Minibinder design against a beta-glucanase

The target was a beta-glucanase from Gammaproteobacteria.

Target sequence: MNKILTFFATALLAIGCSSTLSPQAPATQAPAVLDYGDHTSQTLTTNAWKALIAGNYEHAIKYTEKCAELYEDRARAMQASLKAKAHIDKVHDYWALNDVGTSYFIKGEALTKLGKKNEAVAAYKVVRDELFYAQAWDPKGWFWSPADAAYPKINALSGDF

Starting binder sequence: QDYSGFTPEERYSLNMMESFLEAAEERPGLNPERVEAMRVLYEAALAAPDDPVARAVFMKAYRRVFVAYYKEFQKLQ

Modelled complex:
């Protein structure tokens, strides 16, 4: 059940940006240098979400790829240290696993929007199969599993397993 | 918020506290005294960026309050 993802995306669109994007070519052709901020995993995933919601899918992918470049080795070590999803009192200890897993999910979302189905499935499979203890925070007040959310996404794109 | 004096784990937790406090203030049915207690802990942690002992105390207290609140929050779903 993916209500958490839809809810998160809906909340970020409350400012009505979607209506201004439909009738005009996105200003995505601007040559602005992509700003990675303080390069923390939290900033990169936040910016990836914002880009995804704004329809800047290639920027969303760039943010997720930077997050993986900087933190994936740490995330994989955290994944390997776990035998189950971390309990709520310890979930914050696994910050790299959580943000890199979330980043692969966002990358799958952005690639889907770009019509790149095989690449989207590959991104979703990383979080589903390799970073499956990642837990993402919904600002409405709970953690959700990007791995669990990836199952129906993969099924929709690949025609079932 | 400028989290430059905090570890990556602390930054993650502080961002979640801010996000949670914003959502909790908009939800009817939550105990406002508990929401205020979390706000006080969040602000206390931000006030001590260069004191790792004080930060650890606040972050530990936050985790306990967050766990209790998370259980209550999930019952409202």
């Amino acid at each position: 059940m993916n209500k958490i993802l839809t809810f998160f995306a809906t909340a970020l669109l409350a400012i009505g940006c979607s209506s201004t994007l439909s009738p005009q070519a996105p200003a995505t052709q601007a040559p602005a240098v992509l700003d990675y901020g303080d390069h923390t995993s939290q900033t990169l995933t936040t910016n990836a979400w914002k880009a995804l919601i704004a329809g800047n899918y290639e920027h969303a992918i760039k943010y997720t790829e930077k997050c993986a470049e900087l933190y994936e080795d740490r995330a994989r070590a955290m994944q390997a240290s776990l035998k189950a999803k971390a309990h709520i009192d310890k979930v914050h200890d696994y910050w790299a696993l959580n943000d890199v897993g979330t980043s692969y999910f966002i990358k799958g979302e952005a690639l889907t929007k770009l019509g790149k189905k095989n690449e989207a499935v590959a991104a979703y499979k990383v979080v589903r199969d390799e970073l499956f203890y990642a837990q993402a925070w919904d600002p409405k007040g709970w953690f959700w599993s990007p791995a669990d959310a990836a199952y129906p996404k993969i099924n929709a794109l690949s025609g079932d397993f | 918020q400028d989290y430059s004096g905090f570890t990556p784990e602390e930054r993650y937790s502080l961002n979640m506290m801010e996000s949670f406090l914003e959502a909790a203030e908009e939800r009817p049915g939550l105990n406002p005294e508990r929401v205020e207690a979390m706000r006080v802990l969040y602000e206390a942690a931000l006030a001590a960026p260069d004191d790792p002992v004080a930060r650890a105390v606040f972050m530990k207290a936050y985790r306990r309050v967050f766990v209790a609140y998370y259980k209550e929050f999930q019952k409202l779903q």

All structures and outcomes here were computed, not measured, and come from assessing the interface of predicted complexes.

Step 1 made Y12->N, R27->W and V67->A in the starting binder, and the variant was expected to be a weaker binder. No reliable complex emerged. Binder Y12 had lain against target H92, W95, N98 and D99 and hydrogen-bonded to N98, R27 had bonded to the backbone of target K140, and V67 had met target I88 and D89. Losing the tyrosine ring was one plausible cause.

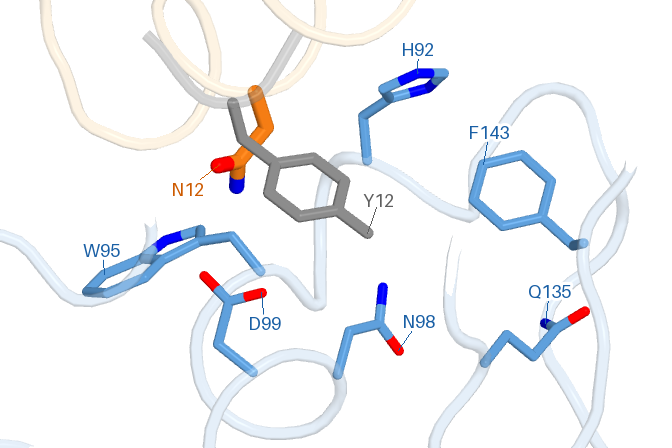
Y12->N overlaid on the earlier pose near target H92, W95, N98 and D99, with the old side chain gray, the new one orange and target residues blue. Here and below, any dashes link polar atoms that lie close in one sampled model; the description keeps to bonds found in a majority of the models.

Step 2 combined S13->Q, M16->V and V67->D, giving what was expected to be a stronger binder. Binder Q13 stayed against target H92, while V16 kept methionine's contacts with target H92 and W137 and added F143. D67 only grazed target H87 and I88. The added hydrophobic contact may have helped, though no mutation was tested alone. This became the best design so far.

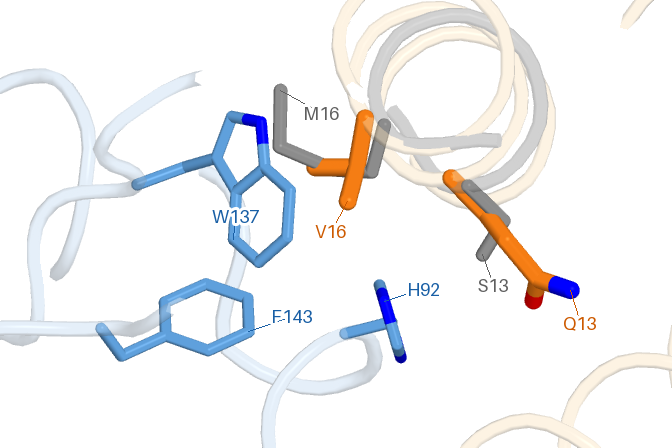
M16->V and S13->Q with target H92, W137 and F143.

Step 3 tried E9->K, N15->G and F20->E. A much weaker binder was expected, and its position on the target was uncertain. Binder E9 had touched target W95, N15 had touched Q42, and F20 had covered W137 and G141. Putting a carboxylate where a phenyl ring had met tryptophan was a likely penalty.

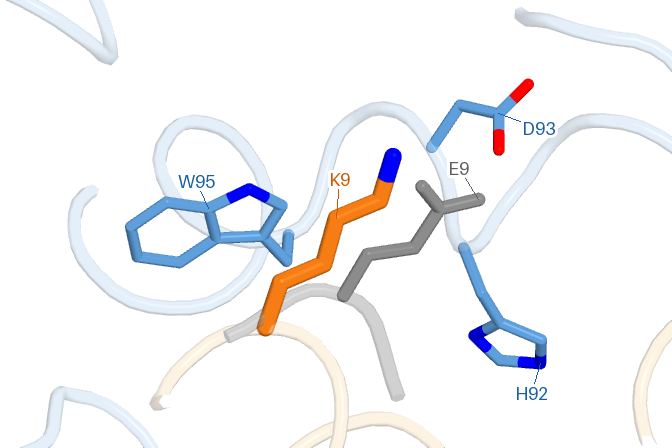
E9->K with target H92, D93 and W95.

Step 4 paired N15->G with D67->S, and the result was expected to be a much stronger binder. Binder G15 retained little contact with target Q42, while S67 settled against target D89, where a neutral hydroxyl plausibly fitted better than another acid. Binder P8 gained target Y71 and R11 gained Q42, although Y69 lost G141 and F73 lost W142. Both mutations were carried forward, which suggested that G15 alone had not caused the loss in step 3.

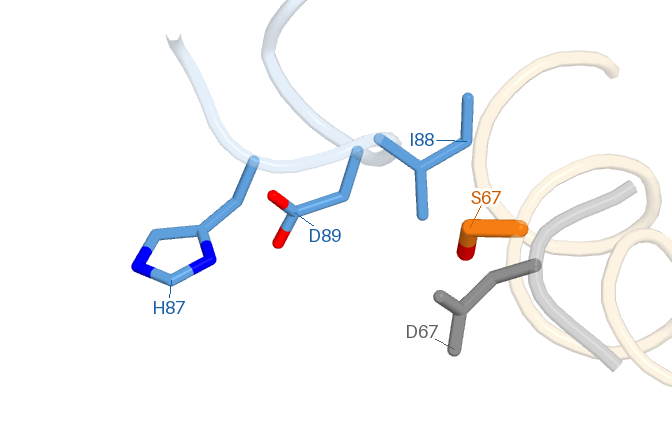
D67->S with target H87, I88 and D89.

Step 5 introduced P8->F, F20->L and A23->S. The variant was expected to bind much more weakly and could not be placed with confidence. Binder P8 had nestled against target T40, Y71 and W95, where phenylalanine may have been too large. Leucine removed the aromatic ring facing target W137, while A23 had only brushed target P139 and K140.

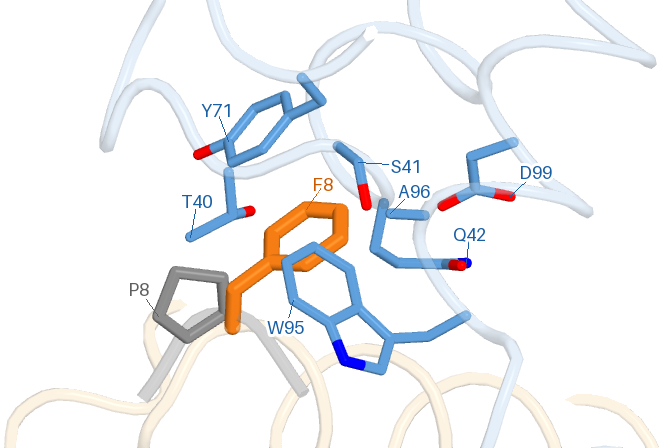
P8->F overlaid on the earlier pose near target T40, Y71 and W95.

In step 6, E9->V, R11->I and F66->M yielded a design expected to be a much weaker binder. It adopted a different pose, with binder V9 at target F132, I11 faintly touching K83, and M66 at D148 and Y151. Gone were the salt bridge from binder R11 to target D38 and the seat of F66 among target I88, H92, W137 and F143, either of which may have anchored the earlier pose.

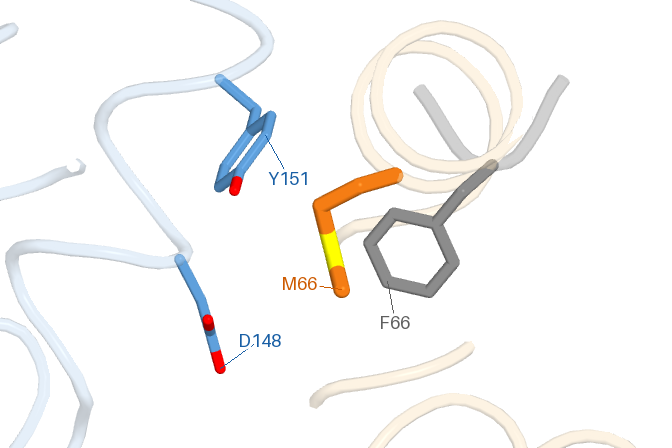
F66->M with target D148 and Y151, the old binder overlaid on the new pose.

Step 7 made E9->S, L46->R and Y70->Q, leaving expected binding about unchanged. The pose shifted, and binder S9 hydrogen-bonded to target D93 and the H92 backbone, whereas E9 had held a like charge near D93. Binder Q70 merely skimmed target G141, giving up tyrosine's contacts with I88, W142 and F143 and its bond to the F143 backbone. Position 46 had no lasting target contact. Gain and loss may have cancelled, and the mutations were not kept.

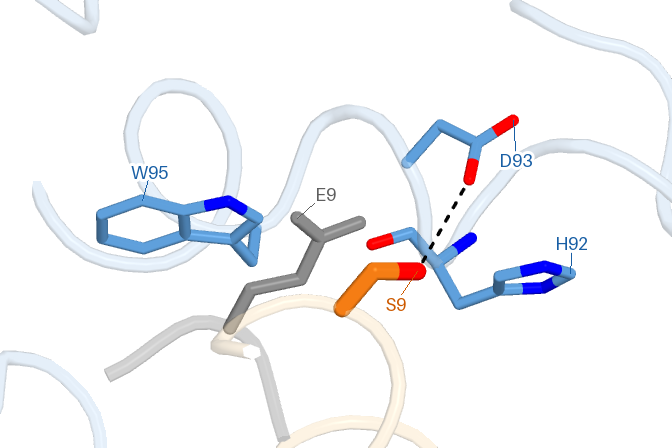
E9->S with target H92, D93 and W95.

Step 8 combined E9->S and Y70->Q with E26->K, and this version was expected to be much weaker than the best design so far. Binder S9 made the same hydrogen bonds, but in the shifted pose Q70 had no steady partner and R11 left target T40 and Q42. Neither residue at binder position 26 held a target contact, so the contacts did not fully explain the difference from step 7.

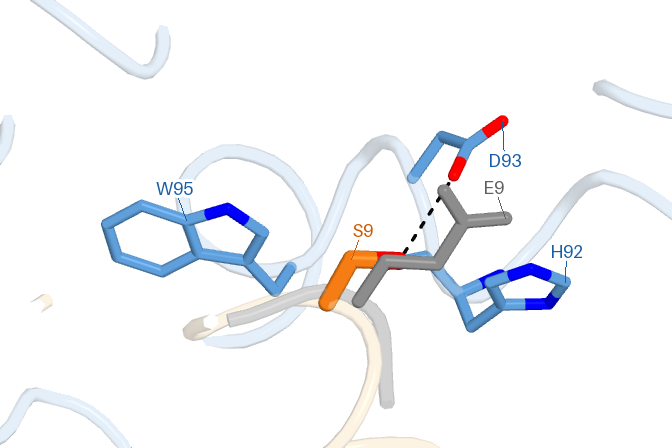
E9->S with target H92, D93 and W95, the old binder overlaid on the new pose.

Step 9 tested Y3->R, R63->I and F66->I. Much weaker binding was expected, with no dependable model of the complex. Binder Y3 had been marginal to target D38, but R63 had formed a salt bridge with target D93. Isoleucine could not supply that charge, and probably could not fill the aromatic site of F66 as well.

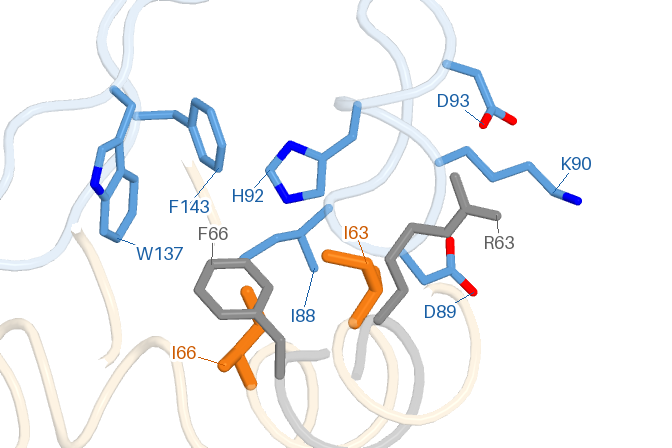
F66->I and R63->I with target I88, H92, D93, W137 and F143.

Step 10 brought Y12->T, S67->N and Y70->F, for a design expected to be a much weaker binder. Its placement was unresolved. Threonine was probably too short to span target H92, W95, N98 and D99 as binder Y12 had. The other mutations enlarged the side chain beside target D89 and removed the hydroxyl available to bond with the target F143 backbone.

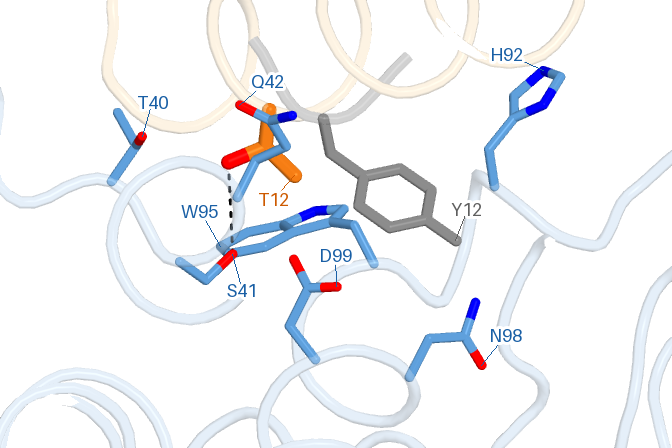
Y12->T with target H92, W95, N98 and D99.

With Y12->Q and F66->M, step 11 produced what was expected to be a weaker binder. In a shifted pose, binder Q12 hydrogen-bonded to target H92, N98, D99 and the W95 backbone. M66 kept target I88 and W137 but lost H92 and F143, and binder R63 lost its salt bridge. The added hydrogen bonds apparently did not make up for the missing rings and the shift.

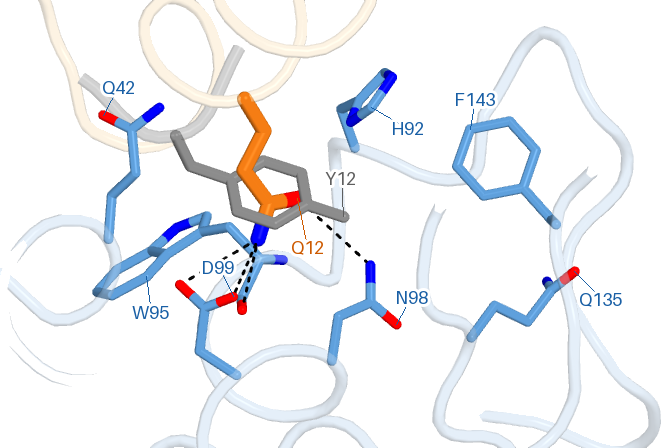
Y12->Q with target H92, W95, N98 and D99.

Step 12 made E9->A, Y12->R and R63->V. The expectation was a much weaker binder, and no trustworthy pose was found. Alanine removed the like charge near target D93, but valine removed the salt bridge to it. Arginine, despite the nearby target D99, may have been a poor substitute for the flat ring of binder Y12.

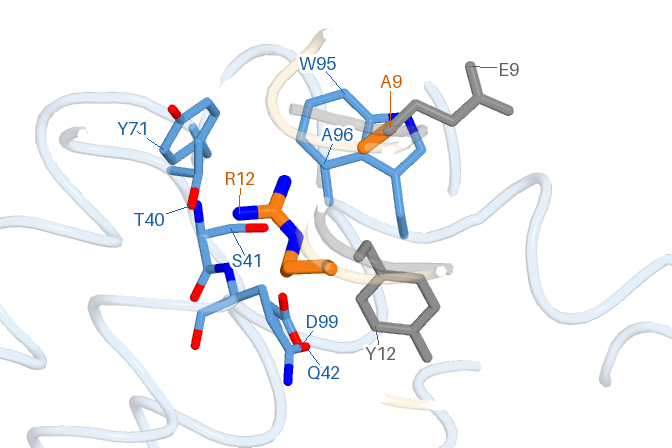
Y12->R and E9->A overlaid on the earlier pose near target Y71, W95 and D99.

Step 13 tried R27->K, R63->Y and F66->W, and the variant was expected to bind much more weakly. It had no well-defined position. Binder R27 had bonded to the target K140 backbone and R63 had paired with target D93. Tryptophan kept position 66 aromatic but may have crowded the space between target I88, H92, W137 and F143.

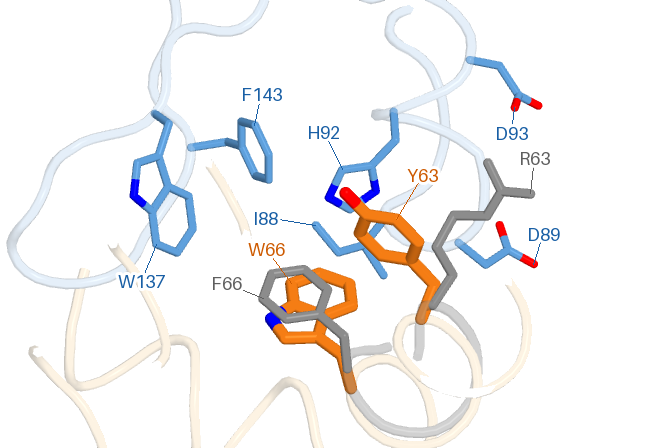
F66->W and R63->Y overlaid on the earlier pose near target I88, H92, D93, W137 and F143.

Step 14 introduced E9->W, V16->Y and Q77->M. This was expected to be a much weaker binder, and the complex could not be modelled reliably. Binder E9 had lain against target W95 and V16 against H92 and W137, so large rings at both positions may have overfilled the interface. Q77 had only brushed target W142.

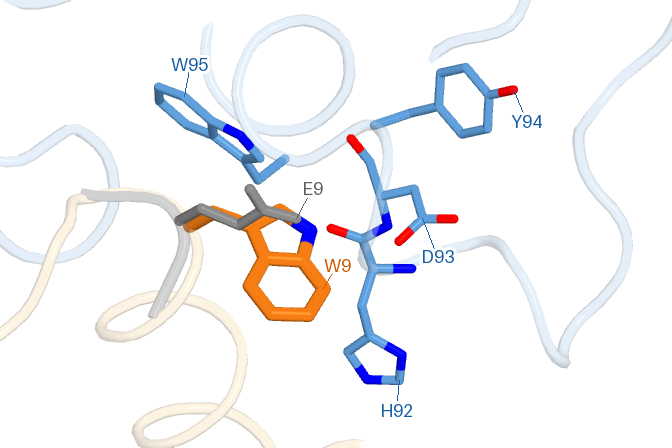
E9->W overlaid on the earlier pose near target H92, D93 and W95.

Step 15 combined V16->H, E33->K and R64->K, and a stronger binder was expected. Binder H16 lay against target W137 and F143, where valine had met H92 and W137, while positions 33 and 64 had no steady target contact. Binder S19, F20 and A23 gained target P139, G141 and K140 respectively, although R63 lost its salt bridge to D93. A compact ring plausibly suited this aromatic patch, but its effect was not isolated. All three mutations entered the best design so far.

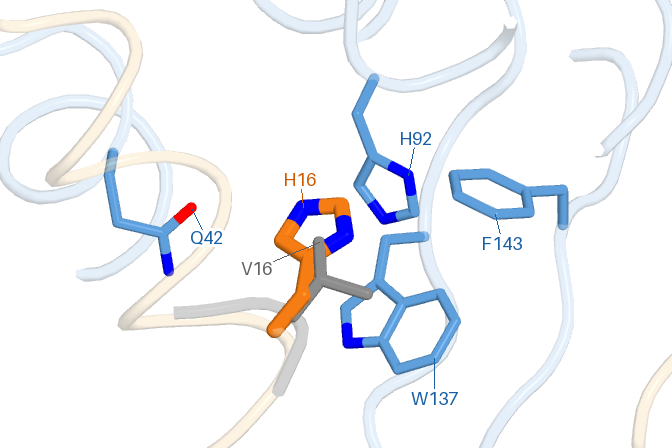
V16->H with target H92, W137 and F143.

Step 16 made R11->L, S67->V and F73->R, giving a design expected to be much weaker. No convincing pose emerged. Leucine could not keep the salt bridge from binder R11 to target D38, and arginine replaced the ring that F73 had set against target W142. Binder S67 had by then been only lightly touching target I88 and D89.

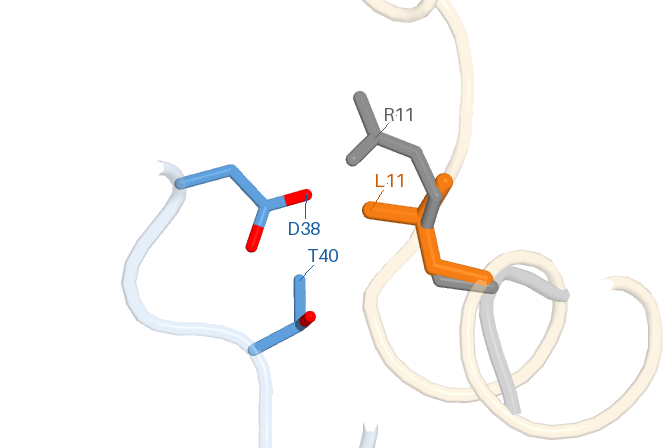
R11->L overlaid on the earlier pose near target D38 and T40.

For step 17, Y12->S, A23->E and R27->V, the expected result was a much weaker binder. Its location on the target was uncertain. Serine removed most of the surface of binder Y12, and valine's side chain could not bond to the target K140 backbone as R27 had. Any attraction between binder E23 and target K140 apparently did not compensate.

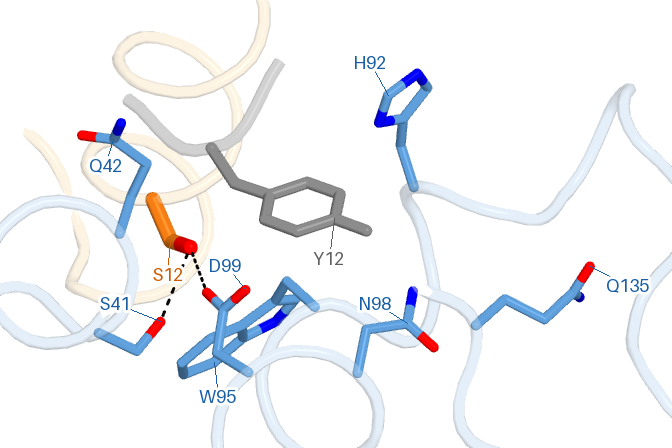
Y12->S with target H92, W95, N98 and D99.

Step 18 tested R11->L, Q13->E and A23->K, and the variant was expected to be a much weaker binder. Binder L11 lost the salt bridge and only skimmed target D38, T40 and Q42. E13 stayed against target H92, while K23 lost alanine's contact with target K140, perhaps through charge repulsion. New hydrogen bonds from binder H16 to target H92 and from S67 to D89 did not appear to offset these losses.

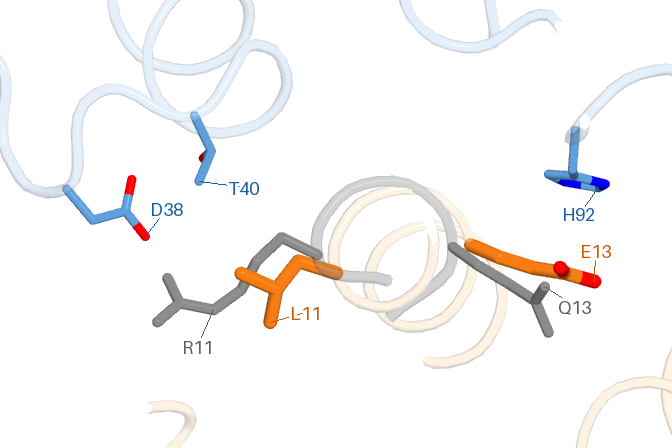
R11->L and Q13->E with target D38, T40 and H92.

Step 19 tried R11->Q, Y12->H and R63->L. A much weaker binder was expected, with no credible pose. Glutamine lacked the charge that had paired binder R11 with target D38, and histidine probably could not match the reach of Y12 toward target N98. Leucine replaced an arginine that had rested against target H92.

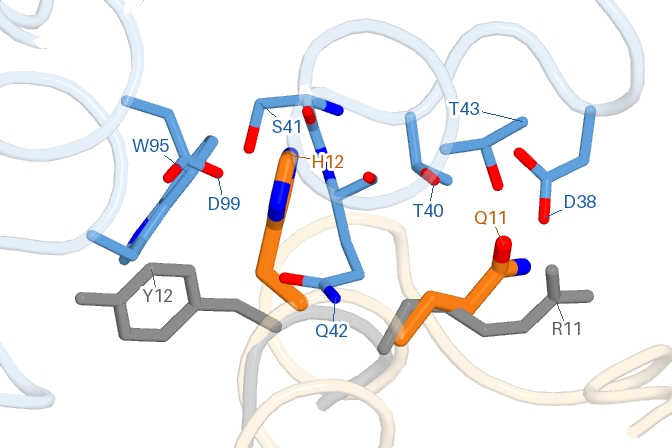
Y12->H and R11->Q overlaid on the earlier pose near target D38, T40, W95 and D99.

The best design overall came from step 15 and carried S13->Q, N15->G, M16->H, E33->K, R64->K and V67->S. It had a confidently predicted interface and was expected to be a much stronger binder than the start.

Final binder sequence: QDYSGFTPEERYQLGHMESFLEAAEERPGLNPKRVEAMRVLYEAALAAPDDPVARAVFMKAYRKVFSAYYKEFQKLQ

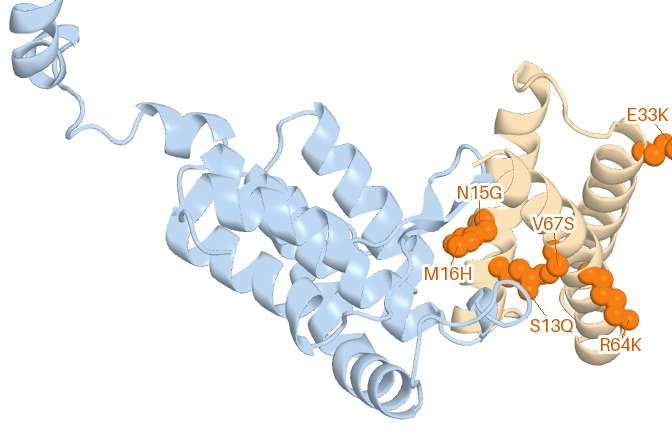
The final complex, with the target pale blue, the binder pale orange and side chains that differ from the start as orange spheres.

The predictions favored an aromatic binder face spread over the first and third helices. Binder Y12 covered target H92, W95, N98 and D99, and F66 sat among target I88, H92, W137 and F143. Binder H16, F20, Y70 and F73 covered the target strands carrying W137, W142 and F143. At the edges, the models favored arginine at binder 11 for target D38 and at 27 for the K140 backbone. The largest expected gain came with glycine at binder 15 and serine at 67, near target Q42 and D89 respectively.

Every variant that replaced binder Y12, F66, F20, R11, R27 or R63 was predicted to be weaker, although these mutations always came with others and the R63 salt bridge itself appeared dispensable. Binder Y70 was replaced without a predicted loss only once, alongside E9->S and L46->R. More tentatively, the predictions argued against large rings at binder 8 and 9, tyrosine at 16, and charged side chains at 20 and 23.